# Designing a minibinder against a FAS1-like dehydratase

The target is a FAS1-like dehydratase domain-containing protein from Chloroflexota: MSLITEKMNAAIGIYSEPEQTVVERGAIERFAAAIGDGNFSFPDIAPPTFLRSVGRAIPDIPNQESVPRVIDGGSDWSYGTVIRSGDVITYKSKIESMTEREGRMGPMLIIIYITDYINQNNEFVASQRNTLIRMPAV

The starting minibinder has 90 residues: MTKLAAKYKKALSDSDDEDDIDAQLAALDKVAAESDDEEPVEAGLFNKKTNTYKMFPYKSIKSAAKDLKKRLKAEKAKGVKVIPLPAHNV

The two are predicted to dock like this:
């Protein structure tokens, strides 16, 4: 029996409601101090990895209670326009795909999430492609 | 600065060329050998040409250093130039 339902298929490609955050100078300074020397200007420009502190608006999947065990499979980030103090970053997420695999631990649901980050000028800031692995209860 | 970033930067400072893959591999070996923390960390490989970052969660600095060494060798074999870069939370 497939782990993927019709409701799950219907959820693919649908963006979450957008969320916003303002990039504060103090937040950049604290983040930059935590990572040490980078190749980025301080305090006006945040390193690209600053976006991990901004958050994600990940949608729930239908019937996720049937696959409650979760493993983070990592992320691929693509970066565009630099992040500056005072930027208003809008972000939203969608399910790009779901794939069922049989693994060593039993059946797995492999979910690809895309999160897009844009600034107040509608410029591309970043895209995160996250792989999440869900599995039924043991 | 994260413990992984600090350790890697210190280990790399013994080299004249921070972009040299042999120096990067040696630095990662030193980090792996000198680390026994069990604190979770996220780290990955950054590609300056494409402005992309492939990031992974790790249960420890040692496991991160070992896996990044393996991945760096694989990227080099494909002719892809990348640098190890830890991810940060603030």
């Amino acid at each position: 029996m497939s782990l993927i339902t019709e409701k799950m298929n219907a959820a693919i490609g649908i963006y979450s409601e957008p969320e916003q955050t303002v990039v504060e100078r103090g937040a950049i300074e604290r983040f930059a101090a935590a990572i040490g020397d980078g190749n980025f200007s301080f305090p006006d420009i945040a390193p690209p990895t600053f976006l991990r502190s901004v958050g994600r608006a990940i949608p729930d999947i239908p019937n996720q209670e049937s696959v409650p065990r979760v493993i983070d499979g990592g992320s691929d980030w693509s970066y565009g326009t630099v992040i500056r103090s005072g930027d208003v970053i809008t972000y939203k997420s969608k399910i790009e795909s779901m794939t069922e695999r049989e693994g060593r631990m039993g059946p797995m649901l492999i979910i690809i999430y895309i999160t897009d980050y844009i600034n107040q000028n509608n410029e591309f800031v970043a895209s995160q492609r996250n792989t999440l692995i869900r599995m039924p209860a043991v | 600065m994260t413990k992984l970033a600090a350790k890697y930067k210190k280990a790399l400072s013994d080299s004249d060329d921070e972009d040299d893959i042999d120096a990067q591999l040696a630095a990662l070996d030193k980090v792996a050998a000198e680390s026994d923390d069990e604190e979770p960390v996220e780290a990955g490989l950054f590609n300056k040409k494409t402005n992309t970052y492939k990031m992974f969660p790790y249960k420890s600095i040692k496991s991160a250093a070992k896996d990044l060494k393996k991945r760096l060798k694989a990227e080099k074999a494909k002719g892809v130039k990348v640098i190890p870069l830890p991810a940060h939370n603030v």

The target site combines a strand (Asp72 to Tyr79) with helical residues including Phe31, Ala34, Ile35, Thr49 and Arg52. The binder's second strand pairs with that strand through backbone hydrogen bonds.

Every structure and binding outcome here is computed rather than measured. Each candidate alters the parent sequence, the best binder so far, and is compared with it.

## Lys9Phe, Glu42Ser, Tyr53Asp

Problem: What follows from removing two charges and making a second-strand aromatic acidic?

Solution: Predicted affinity falls sharply, and no reliable pose emerges. In the parent, Lys9 and Glu42 form salt bridges with target Asp37 and Arg52, while Tyr53 lies against target Thr49, Trp77 and Tyr79. Aspartate probably suits that largely nonpolar patch poorly.

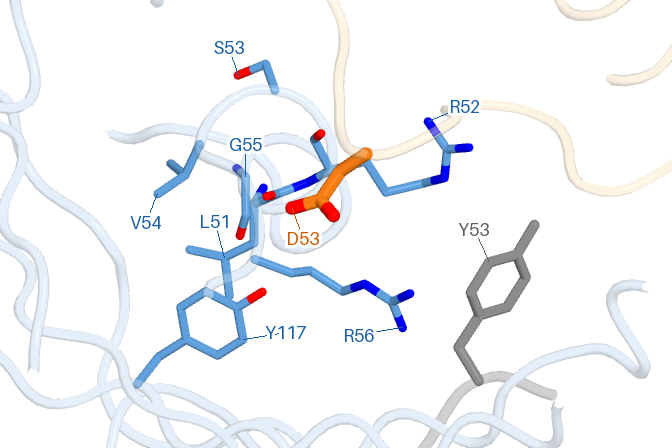
Tyr53Asp overlaid on the parent pose near target Arg52 and Tyr117, with the old side chain gray, the new orange and target residues blue. Dashes in these pictures mark polar contacts in a single prediction; the text follows the consensus of the predictions, so the two can differ.

## Lys9Ile, Met55Val, Pro57Asp

Problem: How do two branched side chains and a second-strand acid fare?

Solution: This is a far poorer predicted binder, with no dependable pose. The parent's Met55 touches target Arg52, and Pro57 rests on target Asp72, which an incoming aspartate might repel.

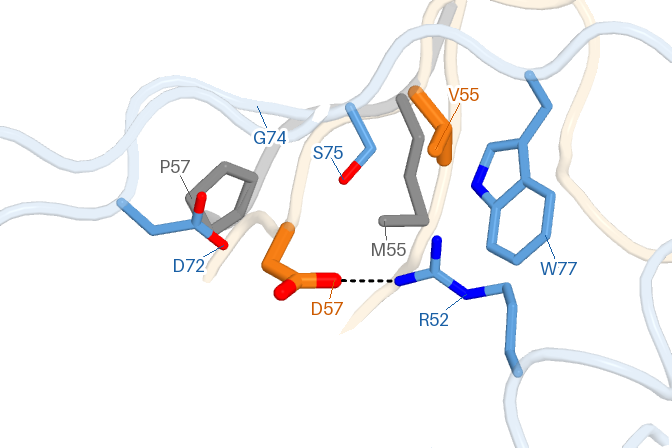
Met55Val and Pro57Asp with target Arg52, Asp72 and Ser75.

## Glu42Phe, Thr52Val, Lys54Arg

Problem: What if an aromatic in the first strand joins two modest swaps in the second?

Solution: The combination is predicted to impair binding. Phe42 trades the salt bridge to target Arg52 for packing. Val52 still contacts target Ser78 and Arg54 still pairs with target Asp76, but binder Phe46, Asn51 and Tyr53 stop packing against target Tyr79, a plausible cost.

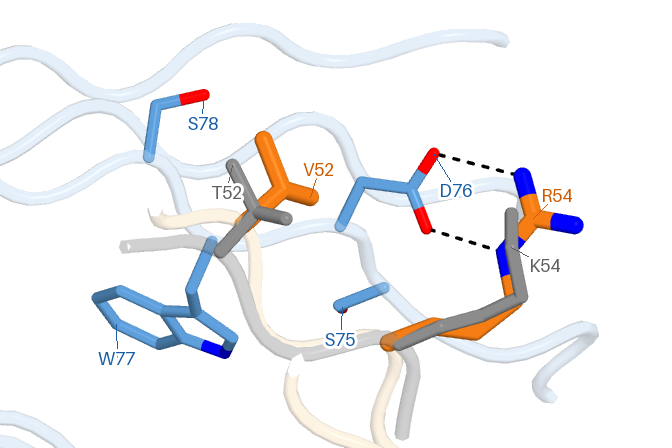
Thr52Val and Lys54Arg with target Asp76 and Ser78.

## Asn51Tyr, Ala87Tyr, Val90Thr

Problem: What comes of tyrosines in the second strand and tail, plus a terminal threonine?

Solution: The candidate badly underperforms in silico, leaving its pose uncertain. Only Asn51 has steady contacts in the parent, packing and hydrogen bonding with target Tyr79, so its replacement is the likeliest cause.

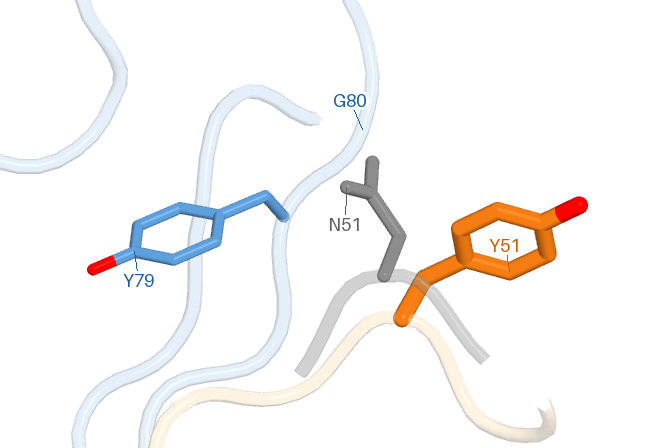
Asn51Tyr overlaid on the parent pose beside target Tyr79 and Gly80.

## Met1Val, Lys9His, Glu42Ser

Problem: What happens when the first residue shrinks and two charged residues become polar?

Solution: Predicted affinity is essentially unchanged, and the parent stays. Val1 leaves target Gly36, His9 grazes target Ser41 and Phe42, and Ser42 only brushes target Arg52. The salt bridges to target Asp37 and Arg52 both vanish, so neither appears essential.

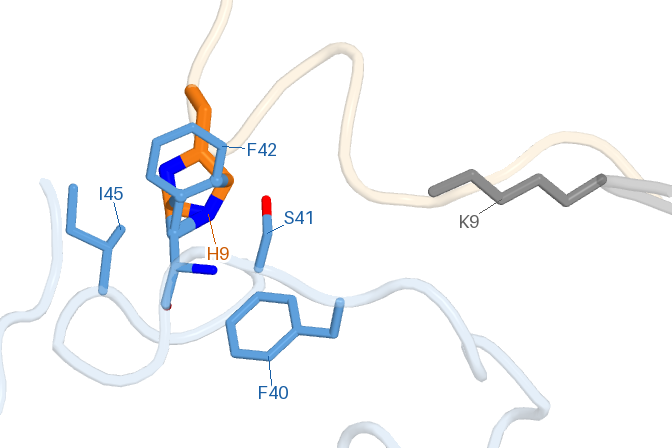
Lys9His near target Ser41 and Phe42, with the parent overlaid on the new pose.

## Leu4Phe, Glu18Asp, Asp29Ala

Problem: How do changes in the first two helices and their connecting loop play out?

Solution: Predicted affinity rises, and this becomes the parent sequence. None of the old residues touches the target steadily. Now Asp18 grazes target Asn39, and binder His88 gains packing against target Ala34. These small differences do not clearly explain the gain.

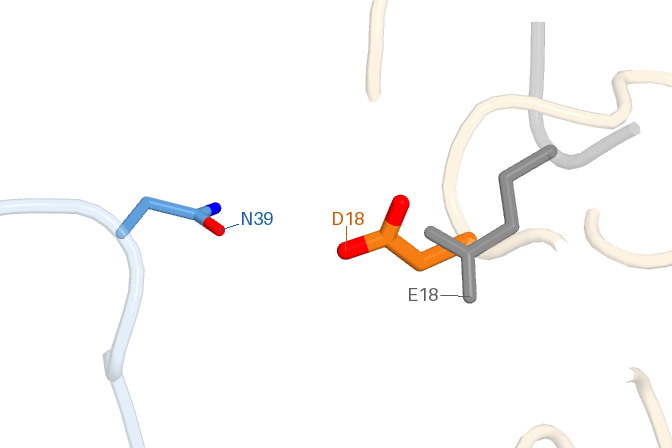
Glu18Asp near target Asn39.

## Phe46Tyr, Asn51Gly, Pro57Val

Problem: What results from adding a first-strand hydroxyl while making the second strand more flexible?

Solution: Predicted affinity is much lower, and the binder cannot be placed reliably. The parent's Phe46 meets target Pro48 and Tyr79, where a hydroxyl may fit badly. Glycine also removes the Asn51 side chain from target Tyr79, and valine replaces the rigid proline beside target Asp72.

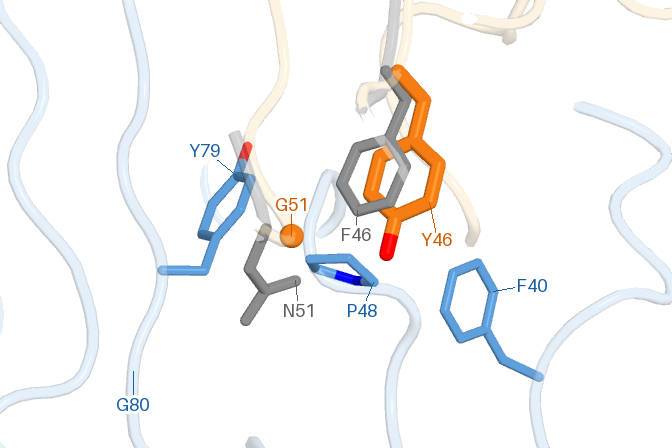
Asn51Gly and Phe46Tyr overlaid on the parent pose near target Pro48 and Tyr79.

## Asp16Gly, Ile21Val, Lys59Pro

Problem: What do glycine and proline in loops, with valine in the second helix, achieve?

Solution: They are predicted to improve binding and are carried forward. None contacts the target steadily, before or after. Binder Phe46 gains target Phe40, while Glu42 loses packing against target Arg52. The effect may be indirect, through the binder's shape.

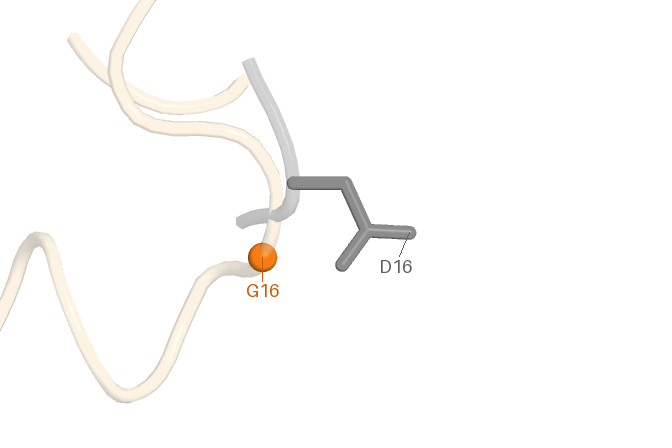
Asp16Gly, with no target residue close enough to draw.

## Asn51Gln, Pro57Glu, Ile83Thr

Problem: How does the binder respond to a longer amide, an acid and a more polar third strand?

Solution: Predicted affinity falls steeply, without a credible pose. Glutamine may overreach asparagine's hydrogen bond to target Tyr79, and glutamate risks repelling target Asp72. The parent's Ile83 merely skims target Asn39.

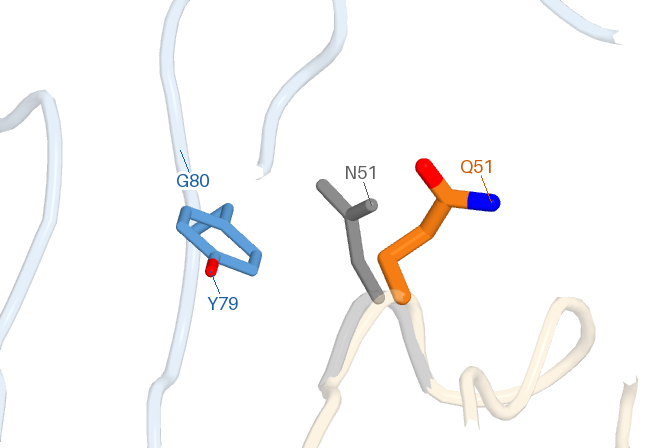
Asn51Gln overlaid on the parent pose beside target Tyr79 and Gly80.

## Ala5Ser, Phe56Leu, Ile83Val

Problem: What about a first-helix hydroxyl and two smaller strand residues?

Solution: The result is a poorer predicted binder. Ser5 keeps alanine's packing on target Ile35 and adds a hydrogen bond to its backbone. Leu56, like phenylalanine, grazes target Gly74, and Val83 loses touch with the target. Binder Pro86 leaves target Ile35, perhaps outweighing new contacts from binder Met1 and Lys9.

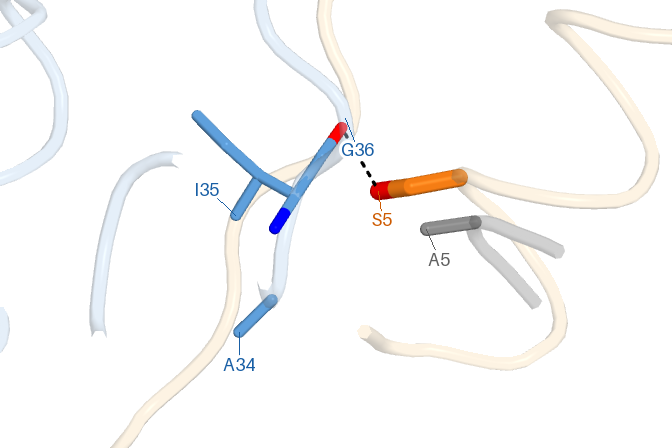
Ala5Ser with target Ala34, Ile35 and Gly36.

## Phe46Tyr, Thr52Asp, Val90His

Problem: What if both paired binder strands and the tail become more polar?

Solution: This is predicted to impair binding severely, and no trustworthy pose remains. In the parent, Phe46 nestles among target Phe40, Pro48 and Tyr79, Thr52 meets target Ser78, and Val90 meets target Ser53. Added polarity could disturb any of these.

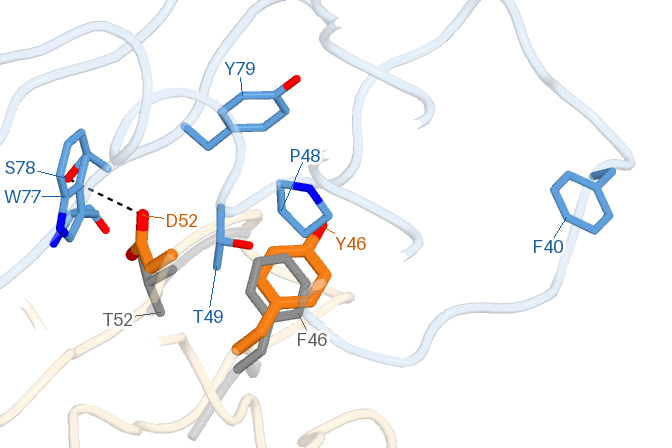
Phe46Tyr and Thr52Asp with target Phe40, Pro48, Ser78 and Tyr79.

## Phe46Tyr, Pro57Leu, Leu72Phe

Problem: How does tyrosine fare alongside larger hydrophobic residues in the second strand and third helix?

Solution: Predicted affinity is far lower. The pose shifts, Tyr46 loses all of phenylalanine's steady contacts, and Leu57 only brushes target Asp72. Binder position 72 stays out of contact. The tail finds target Ile35 and Thr49, but binder Met1 and Thr2 release target Gly36 and Ala34. Tyrosine's repeated poor showing suggests its hydroxyl is unwelcome.

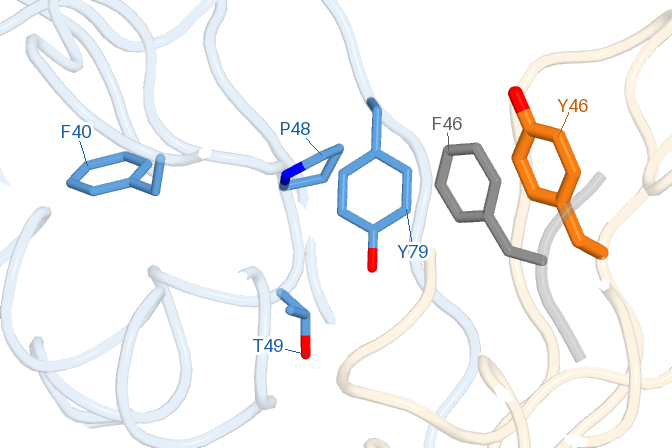
Phe46Tyr with target Phe40, Pro48 and Tyr79.

## Met1Tyr, Lys9Leu, Phe46Leu

Problem: What follows from an N-terminal aromatic and leucines in the first helix and strand?

Solution: The candidate underperforms heavily in silico. Tyr1 moves from target Gly36 to Ile35, Leu9 makes only glancing contacts, and binder Thr2 and His88 leave target Ala34. Leu46 loses target Phe40 and Pro48 and scarcely reaches Tyr79, suggesting that hydrophobicity without the ring is insufficient.

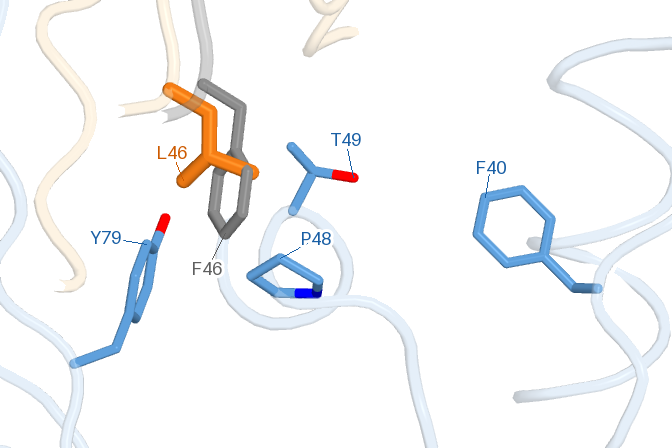
Phe46Leu with target Phe40, Pro48 and Tyr79.

## Met55Ser, Glu75Thr, Ile83Trp

Problem: What happens when the second strand loses bulk, the third gains it, and the third helix drops a charge?

Solution: The candidate outperforms in silico and becomes the parent sequence. Whereas isoleucine grazes target Asn39, Trp83 packs against target Ile35, Pro47 and Thr49 and hydrogen bonds to Thr49. Ser55 gives up target Arg52 but keeps its backbone bond to target Ser75, and binder position 75 remains out of contact.

In the tail, Leu85 gains target Arg52 and Pro86 gains target Phe31 and Ala34, while His88 and Val90 lose packing. The large indole probably helps by filling space, though no candidate isolates it.

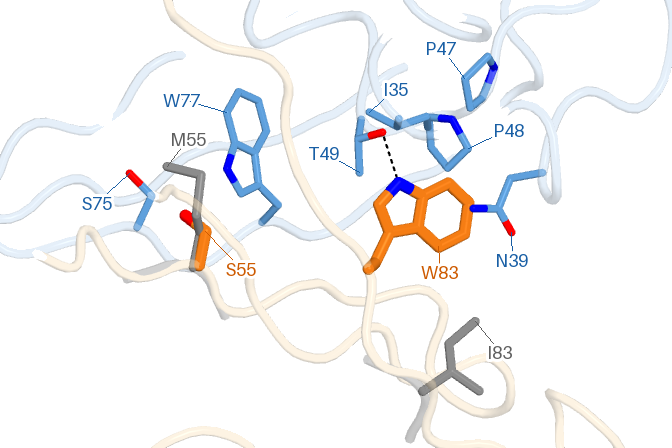
Ile83Trp and Met55Ser with target Ile35, Pro47, Thr49 and Ser75, the parent overlaid on the new pose.

## Asn51Val, Ser55His, Pro84Trp

Problem: How do valine and two bulky rings in the strands compare?

Solution: Predicted affinity falls. Val51 retains backbone pairing and packing with target Tyr79 but lacks asparagine's side-chain hydrogen bond. His55 adds a hydrogen bond to target Trp77, and Trp84 adds one to target Ile35. However, binder Ala5, Tyr53 and Trp83 lose packing against target Ile35, Tyr79 and Pro47, respectively, which may matter more.

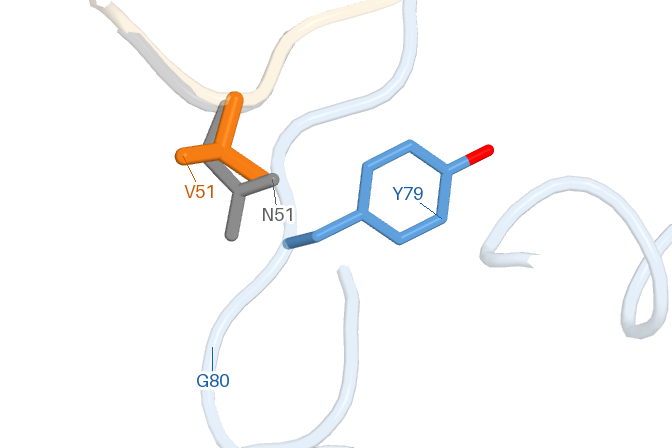
Asn51Val beside target Tyr79 and Gly80.

## Glu42Leu, Pro57Gly, His88Ile

Problem: What do aliphatic residues in the first strand and tail do alongside a second-strand glycine?

Solution: They make a poorer predicted binder. Leu42 sheds both the salt bridge to target Arg52 and the like-charge approach to target Asp72, while Gly57 loses contact with Asp72. Ile88 packs against Arg52 as histidine does, but binder Pro86 loses its backbone hydrogen bond there. Since Glu42Ser is tolerated earlier, the salt bridge alone seems an unlikely explanation.

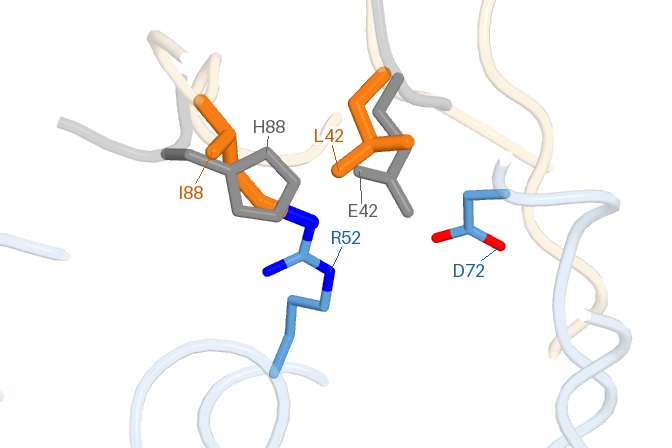
His88Ile and Glu42Leu with target Arg52 and Asp72.

## What this target wants

The best design carries Leu4Phe, Asp16Gly, Glu18Asp, Ile21Val, Asp29Ala, Met55Ser, Lys59Pro, Glu75Thr and Ile83Trp. Its predicted affinity is far higher than the starting design's, and its modelled interface is confident.

Its sequence is: MTKFAAKYKKALSDSGDDDDVDAQLAALAKVAAESDDEEPVEAGLFNKKTNTYKSFPYPSIKSAAKDLKKRLKATKAKGVKVWPLPAHNV

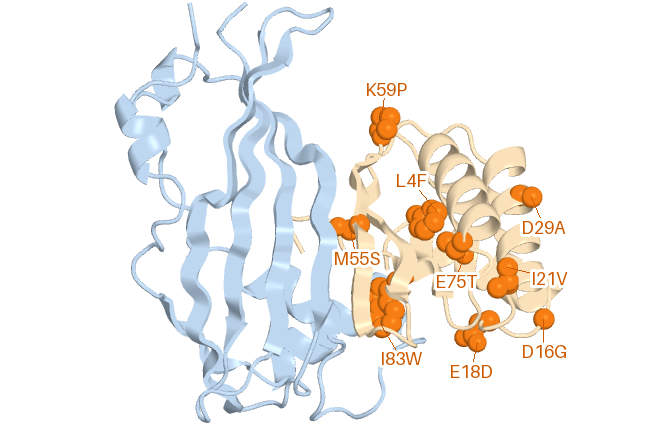
The final complex, with the target pale blue, the binder pale orange and changed side chains as orange spheres.

The predictions favor a binder strand paired with target Ser75, Trp77 and Tyr79. Around target Tyr79, they favor phenylalanine at binder position 46, asparagine at 51 and tyrosine at 53. Binder Lys54 complements target Asp76, a small serine suffices at 55, and proline suits 57. A large aromatic, binder Trp83, covers target Ile35, Pro47 and Thr49, with binder Pro84, Leu85 and Pro86 extending the packing.

The starting salt bridges from binder Lys9 and Glu42 appear dispensable. Since substitutions come in groups, the cautions are inferences: the predictions argue against replacing binder Phe46, Asn51 or Pro57, placing acids near target Asp72, and trading established packing for extra hydrogen bonds.